Engineer: The target is a TetR/AcrR family transcriptional regulator from Rhodobacterales.

Target sequence: MTRKRLTREDWIKAGLKALAKRGPSALAVEPLAREMETTKGSFYWHFKDLPDFQGEVAQEWKRQAAGALVETLEAEGGHSVKLREIARSGGSAKLEPAMRAWAKESGAAARAVSEIDGLRLDATYALLREMGISNRELSHALYAAAIGLEQISPNGKVDGNVMGELVDLVLALR

Starting binder: MSEKVKKLAQKALKKMKKKGGSGSSSEEEKELEQALKDVDSDDGKFSLKTFVKIIRLIVEFYFPDN

The predicted pose of the binder on its target:
């Protein structure tokens, strides 16, 4: 019987899931084809080689992270709430640390993380400016803290009160 | 606005022009061009709303949806 036809998007989403679950070593053709119950031939129908696929996985993560940023900025609520949420990748909480780990060994991942950091830093600064704080050093520090808290938190879950305390401290400087 | 974000916005604009054809103007294309001019101005006045618009267009046009 004919199996469900896999799309290029199916492969990319499977790559993101595998990355979040098992880290960058999961982004390999044979393990992914096995997980998806298909063949390496099916992979090469959609992708020239593994780096091509990995580039598309990094690109999809950028799309999801930038989309999550837009959703945060457009949501109902105050700017202080948005500041606490700025470092989210969307979807899985494990995905952000996995991307940063992957960035240490992949140029494509490193470029993707750098671009998203740029968007998030600019967003942090824009939010602080709306609240009367025009200080890029504080913006960098606050964003770095949000990222660092994810790195030291179990399973990537950030204690929401820690970011709240930091945001309150920064706002007290107004 | 950071140079990295400016580069992303310019790439998004390039992709918008390619899809929209060179002979017709798009409201989204004009909005992005104006938003980039506003952000690049030395008077430094860009709103959070303008910034969100730039990111939304980067997502839509530079980061392809598969």

Analyst: All structures and outcomes here are computed rather than measured, with each effect drawn from a comparison of predicted interfaces.

Engineer: What does M1R do to the starting binder?

Analyst: It underperforms in silico. The binder's Met1 only grazes the target's Asp122 and Arg136, and arginine finds no lasting partner. Binder Lys4 gains contact with target Gly118, but Val5 loses it, and hydrogen bonds from binder Ser2 to target Asp122 and binder Leu48 to target Glu130 disappear. The cost may lie in those indirect losses.

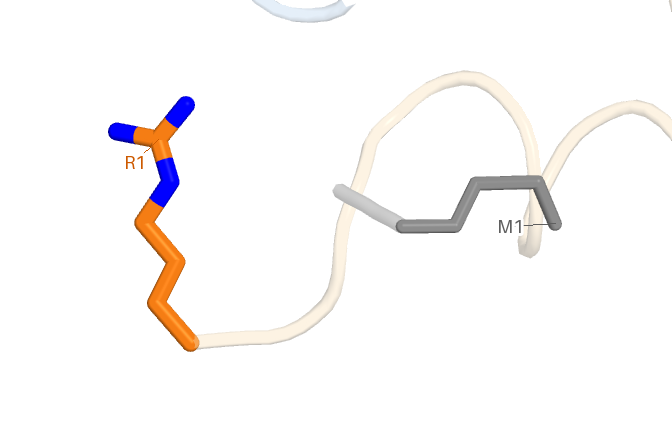
M1R, with the old binder laid onto the new pose, the old side chain gray and the new one orange; target residues, blue in close-ups, are too distant to be drawn here. Throughout, dashed lines are the polar contacts of just the one model drawn; the text counts only contacts that most of the models share.

Engineer: What about L8V, in helix 1?

Analyst: It is predicted to impair binding. The binder's Leu8 rests against the target's Glu115 and Leu119, whereas valine just brushes Glu115. Both are hydrophobic, but the shorter valine probably cannot reach across.

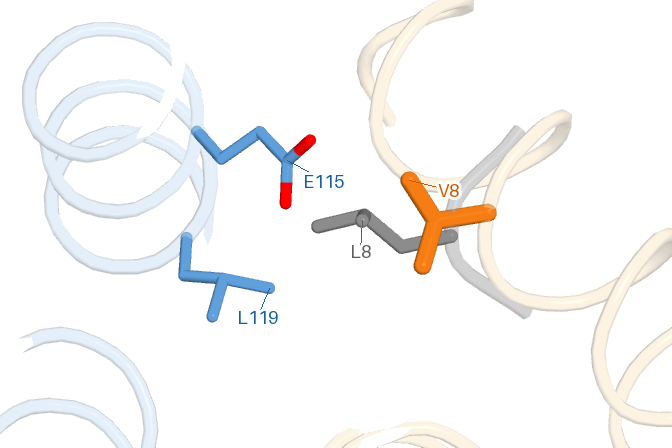
L8V beside target Glu115 and Leu119.

Engineer: How does S2Q+I55Y+Y62K fare?

Analyst: It comes out far behind in the prediction, with no reliable placement on the target. Originally, binder Ser2 hydrogen-bonds to target Asp122, binder Ile55 lies against target Val70 and Leu119, and binder Tyr62 makes only glancing contact. A bulky tyrosine at 55 could crowd the interface, but the substitutions cannot be judged separately.

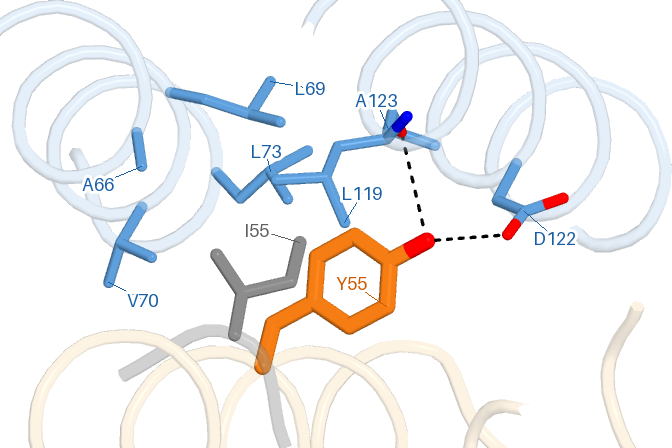
I55Y among target residues including Val70, Leu73 and Leu119.

Engineer: And F63H, in the binder's C-terminal loop?

Analyst: The prediction is essentially unchanged. Phe63 covers the target's Lys62, Arg63 and Ala66, while the more polar histidine only skims Arg63. The binder's Tyr62 takes over that patch, which may compensate. The starting binder remains the best design so far.

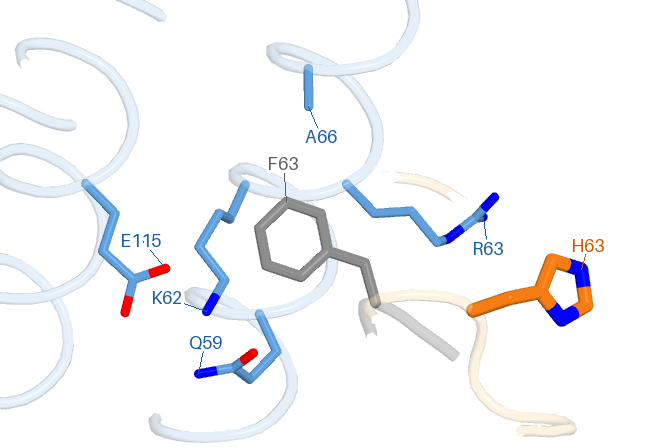
F63H near target Lys62, Arg63 and Ala66.

Engineer: What happens with D65A?

Analyst: It comes out level in silico and is not kept. The binder's Asp65 forms a salt bridge with the target's Arg63, and alanine simply nestles against that arginine. A charge pair near a chain end may be too exposed to water to add much.

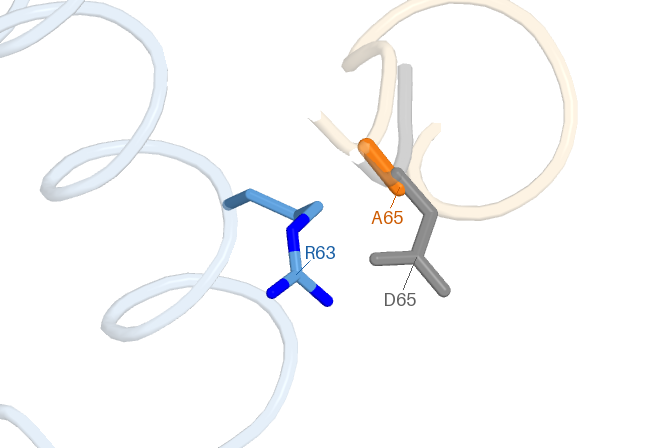
D65A next to target Arg63.

Engineer: What does V59A+F63D+D65S give?

Analyst: This variant is computed to be unfavorable. Binder Val59 sits on target Ala66, which alanine hardly reaches, and the new Asp63 and Ser65 make no persistent contact. Binder Ile55 picks up target Ala66, and binder Tyr62 meets target Gln59. Earlier single changes at 63 and 65 are tolerated, so the cause could be these particular replacements, the smaller residue at 59, or their sum.

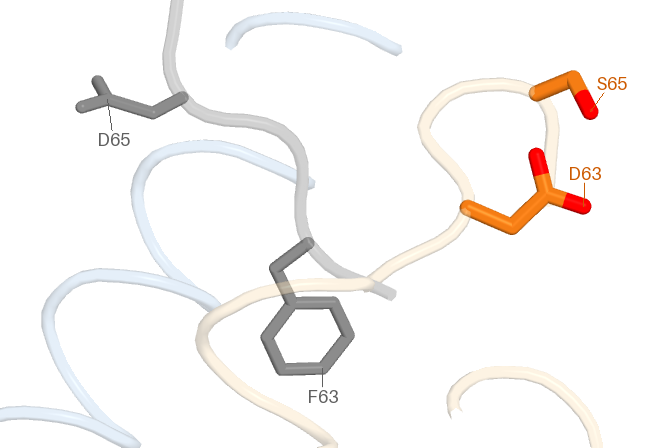
F63D and D65S, with the old binder laid onto the new pose and no target residue near enough to be drawn.

Engineer: What about I55A, in helix 3?

Analyst: It outperforms the starting binder in silico and becomes the best design so far. Alanine gives up isoleucine's packing against the target's Val70 and Leu119, keeping only a light touch on Val70. However, binder Phe51 now reaches target Leu119, binder Phe46 meets target Asp122, and binder Asp43 forms a salt bridge with target Arg136. Removing bulk plausibly lets the neighbors settle more closely.

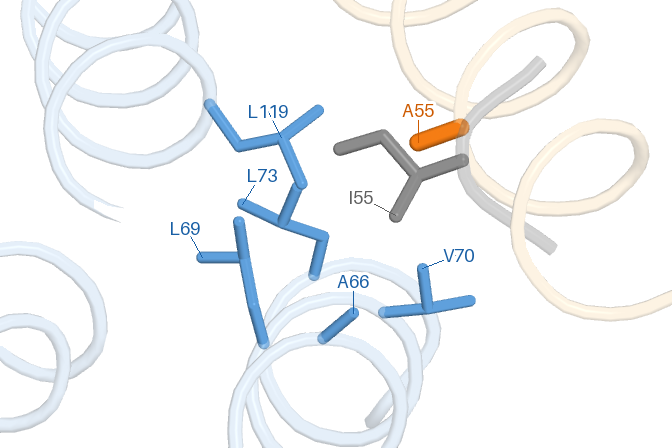
I55A with target residues including Val70 and Leu119.

Engineer: With Ala55 carried forward, how does L48P+R56K+F61Y do?

Analyst: It is predicted to impair binding severely, and no dependable pose emerges. Binder Leu48 had packed against target Ala126, Leu127 and Glu130, with a backbone hydrogen bond to Glu130. Binder Arg56 had paired with target Glu74, while Phe61 had no regular partner. Proline lacks a backbone NH to donate, making it a suspect, though this variant does not isolate it.

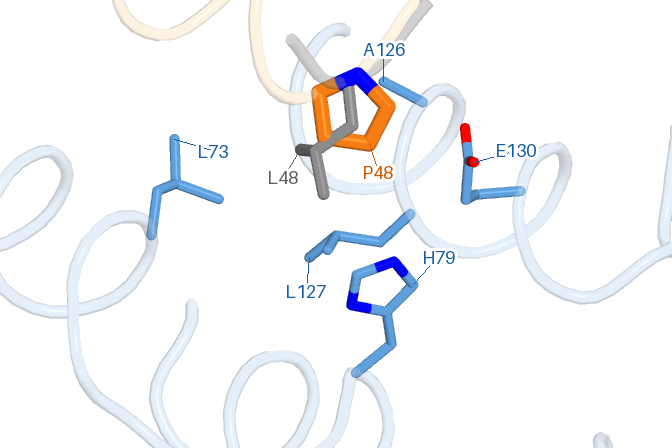
L48P near target Ala126, Leu127 and Glu130.

Engineer: And L48P+F51L+V52K?

Analyst: It underperforms badly in silico, again without a trustworthy pose. Besides Leu48, it replaces the binder's Phe51, which spans target Leu73, Leu119, Asp122 and Ala123, and the binder's Val52, which contacts target Leu73 and Glu74. A proline, a smaller side chain and a new charge could each disturb this largely hydrophobic patch.

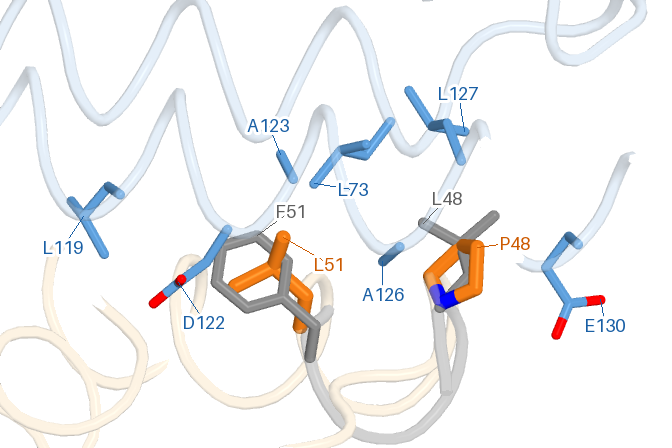
F51L and L48P with target residues including Leu73, Leu119, Ala123 and Glu130.

Engineer: What comes of F46L+L48V+P64F?

Analyst: It is computed to be about neutral and is not adopted. Binder Val48 keeps leucine's contacts, including the backbone hydrogen bond, and adds target His79. Binder Leu46 retains the backbone bond to target Arg129 but loses phenylalanine's packing on Asp122, Tyr125 and Ala126. Position 64 goes from grazing the target to no stable contact. Gains elsewhere, such as binder Ile58 on target Leu119, may offset losses that include binder Asp43's salt bridge.

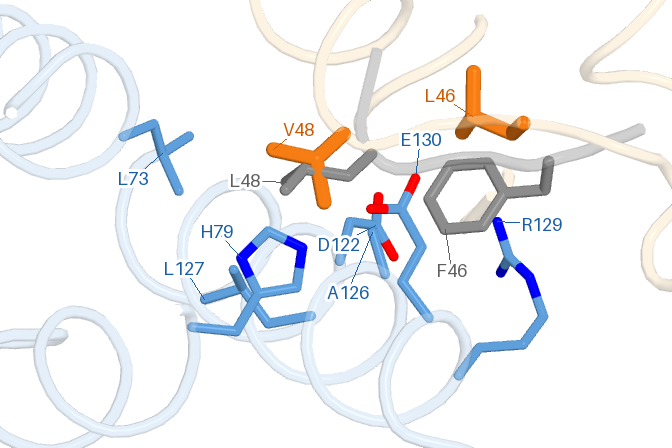
L48V and F46L with target residues including His79, Ala126, Arg129 and Glu130.

Engineer: How about M1G+V5A+F51L?

Analyst: The prediction puts it far behind, and the binder shifts on the target. Position 1 stays marginal. Binder Val5 had fitted against target Gly118, Leu119 and Asp122, but alanine only brushes the latter two. Binder Leu51 keeps target Asp122 and Ala123 while losing Leu73 and Leu119. New contacts form elsewhere, but binder Asp43 and Gly44 lose their links to target Arg136 and Arg129. Shrinking both side chains that meet Leu119 is a likely cause, though neither is isolated.

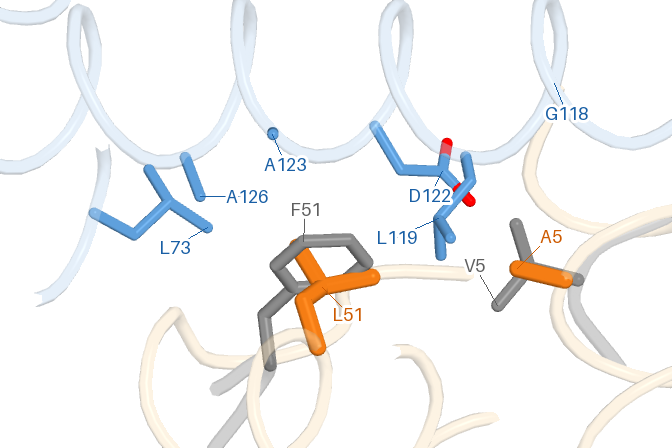
F51L and V5A with target residues including Leu73, Gly118, Leu119 and Asp122.

Engineer: What does R56H do?

Analyst: It is computed to be unfavorable. The binder's Arg56 lies on target Val70 and forms a salt bridge with Glu74. Histidine touches both but, being mostly uncharged, offers a hydrogen bond in place of the ion pair. Contacts from binder Phe46 to target Asp122 and binder Val59 to target Gly67 also lapse.

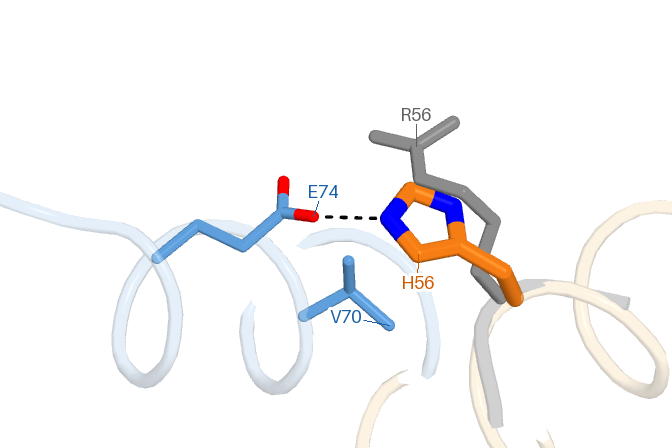
R56H beside target Val70 and Glu74.

Engineer: And R56K?

Analyst: Predicted binding holds steady, so Arg56 stays. Lysine preserves both the packing on target Val70 and the salt bridge with Glu74, suggesting that a long, positive side chain is what counts. It also points suspicion in L48P+R56K+F61Y toward the other substitutions.

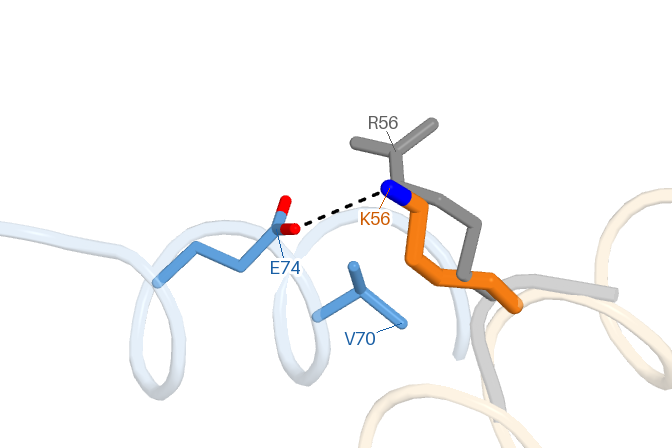
R56K beside target Val70 and Glu74.

Engineer: What about S47D+V52M+R56Y?

Analyst: This variant is computed to be highly unfavorable, leaving the binder's position uncertain. Binder Ser47 had sat loosely near target Ala126 and Glu130, where aspartate might be repelled. Methionine needs more room than binder Val52 beside target Leu73, and tyrosine cannot form Arg56's salt bridge. Any of these could contribute.

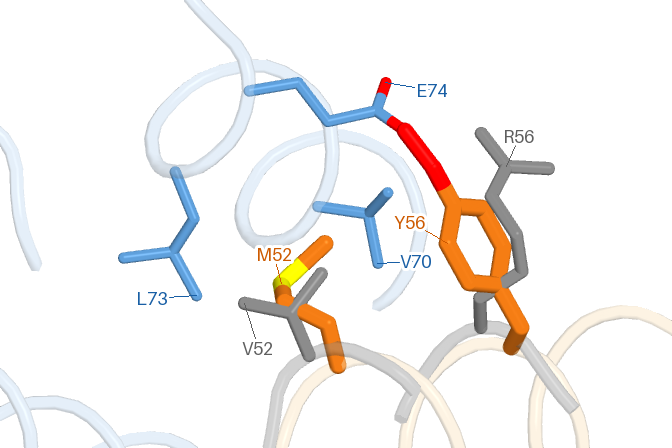
V52M and R56Y near target Val70, Leu73 and Glu74.

Engineer: How does R56S compare?

Analyst: It underperforms in silico. Serine scarcely reaches the target's Val70 and Glu74, giving up arginine's packing and charge pairing alike. Together with histidine and lysine, this suggests that the site favors a positive charge with enough reach.

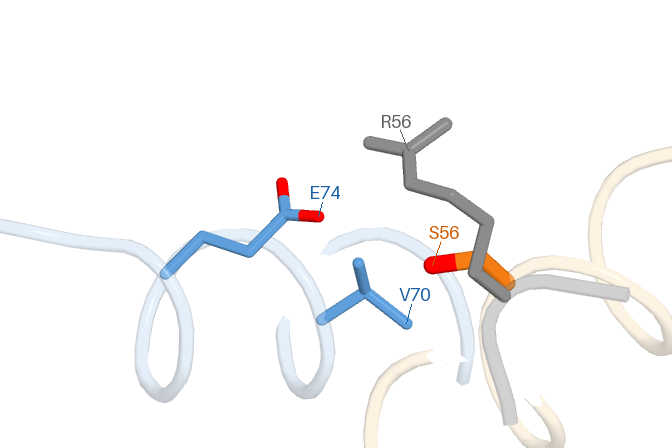
R56S beside target Val70 and Glu74.

Engineer: And E3A+K45E+F46P?

Analyst: It is predicted to improve binding and becomes the best design so far. Binder position 3 has no lasting contact before or after. Lys45 had none either, but Glu45 lies against target Tyr125 and Arg129 and forms a salt bridge with Arg136. Binder Pro46 gives up phenylalanine's packing and backbone bond, only grazing Arg129, and binder Asp43 and Gly44 lose their links to those arginines. An acid suits this positive patch, and proline may stiffen the loop, but no substitution can be credited alone.

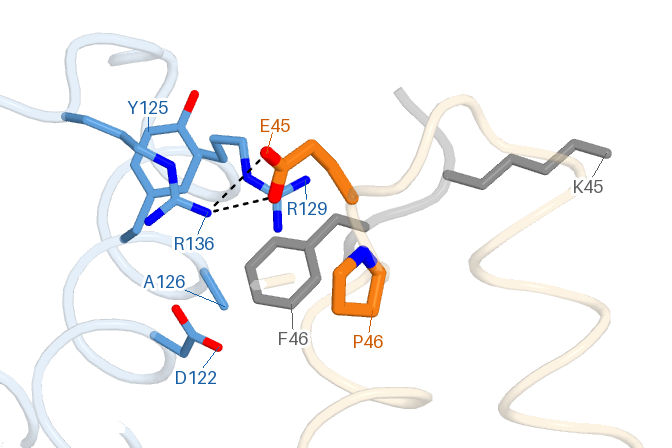
F46P and K45E with target residues including Tyr125, Arg129 and Arg136.

Engineer: Which design is best overall?

Analyst: The one carrying I55A and E3A+K45E+F46P. It comes out far ahead of the start in the prediction, with a confidently modelled interface.

Final binder: MSAKVKKLAQKALKKMKKKGGSGSSSEEEKELEQALKDVDSDDGEPSLKTFVKIARLIVEFYFPDN

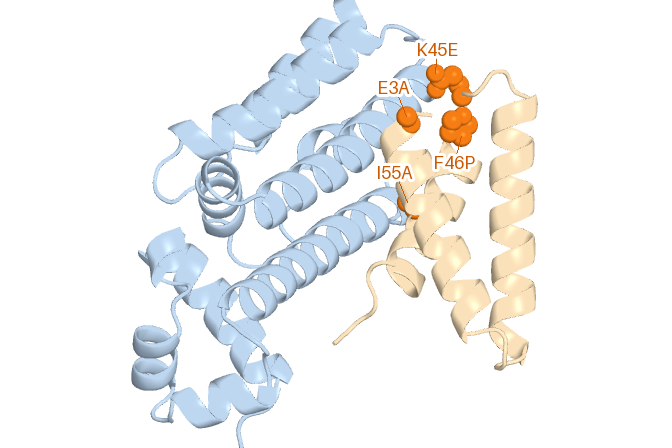
The whole final complex, with the target pale blue, the binder pale orange and the side chains that differ from the start as orange spheres.

Engineer: What does this target want from a binder?

Analyst: The predictions favor hydrophobic coverage of the target's Leu73, Leu119, Ala126 and Leu127, supplied by binder Val5, Leu8, Leu48, Phe51 and Val52. Valine appears acceptable at 48, while 55 does better with alanine than isoleucine.

Around that core, they favor arginine or lysine at binder position 56 facing target Glu74. The best design also places an acid at 45 by target Arg136, hydrogen-bonds Ser2 to target Asp122, and rests Val59 on target Ala66. The binder's C-terminal loop tolerates some single changes.

The predictions argue against arginine at 1, shortening Leu8, and losing the charge at 56. On the weaker evidence of combined substitutions, they also disfavor proline at 48, tyrosine at 55, shrinking Val5 and Phe51 together, and changing 59, 63 and 65 to small or polar residues all at once.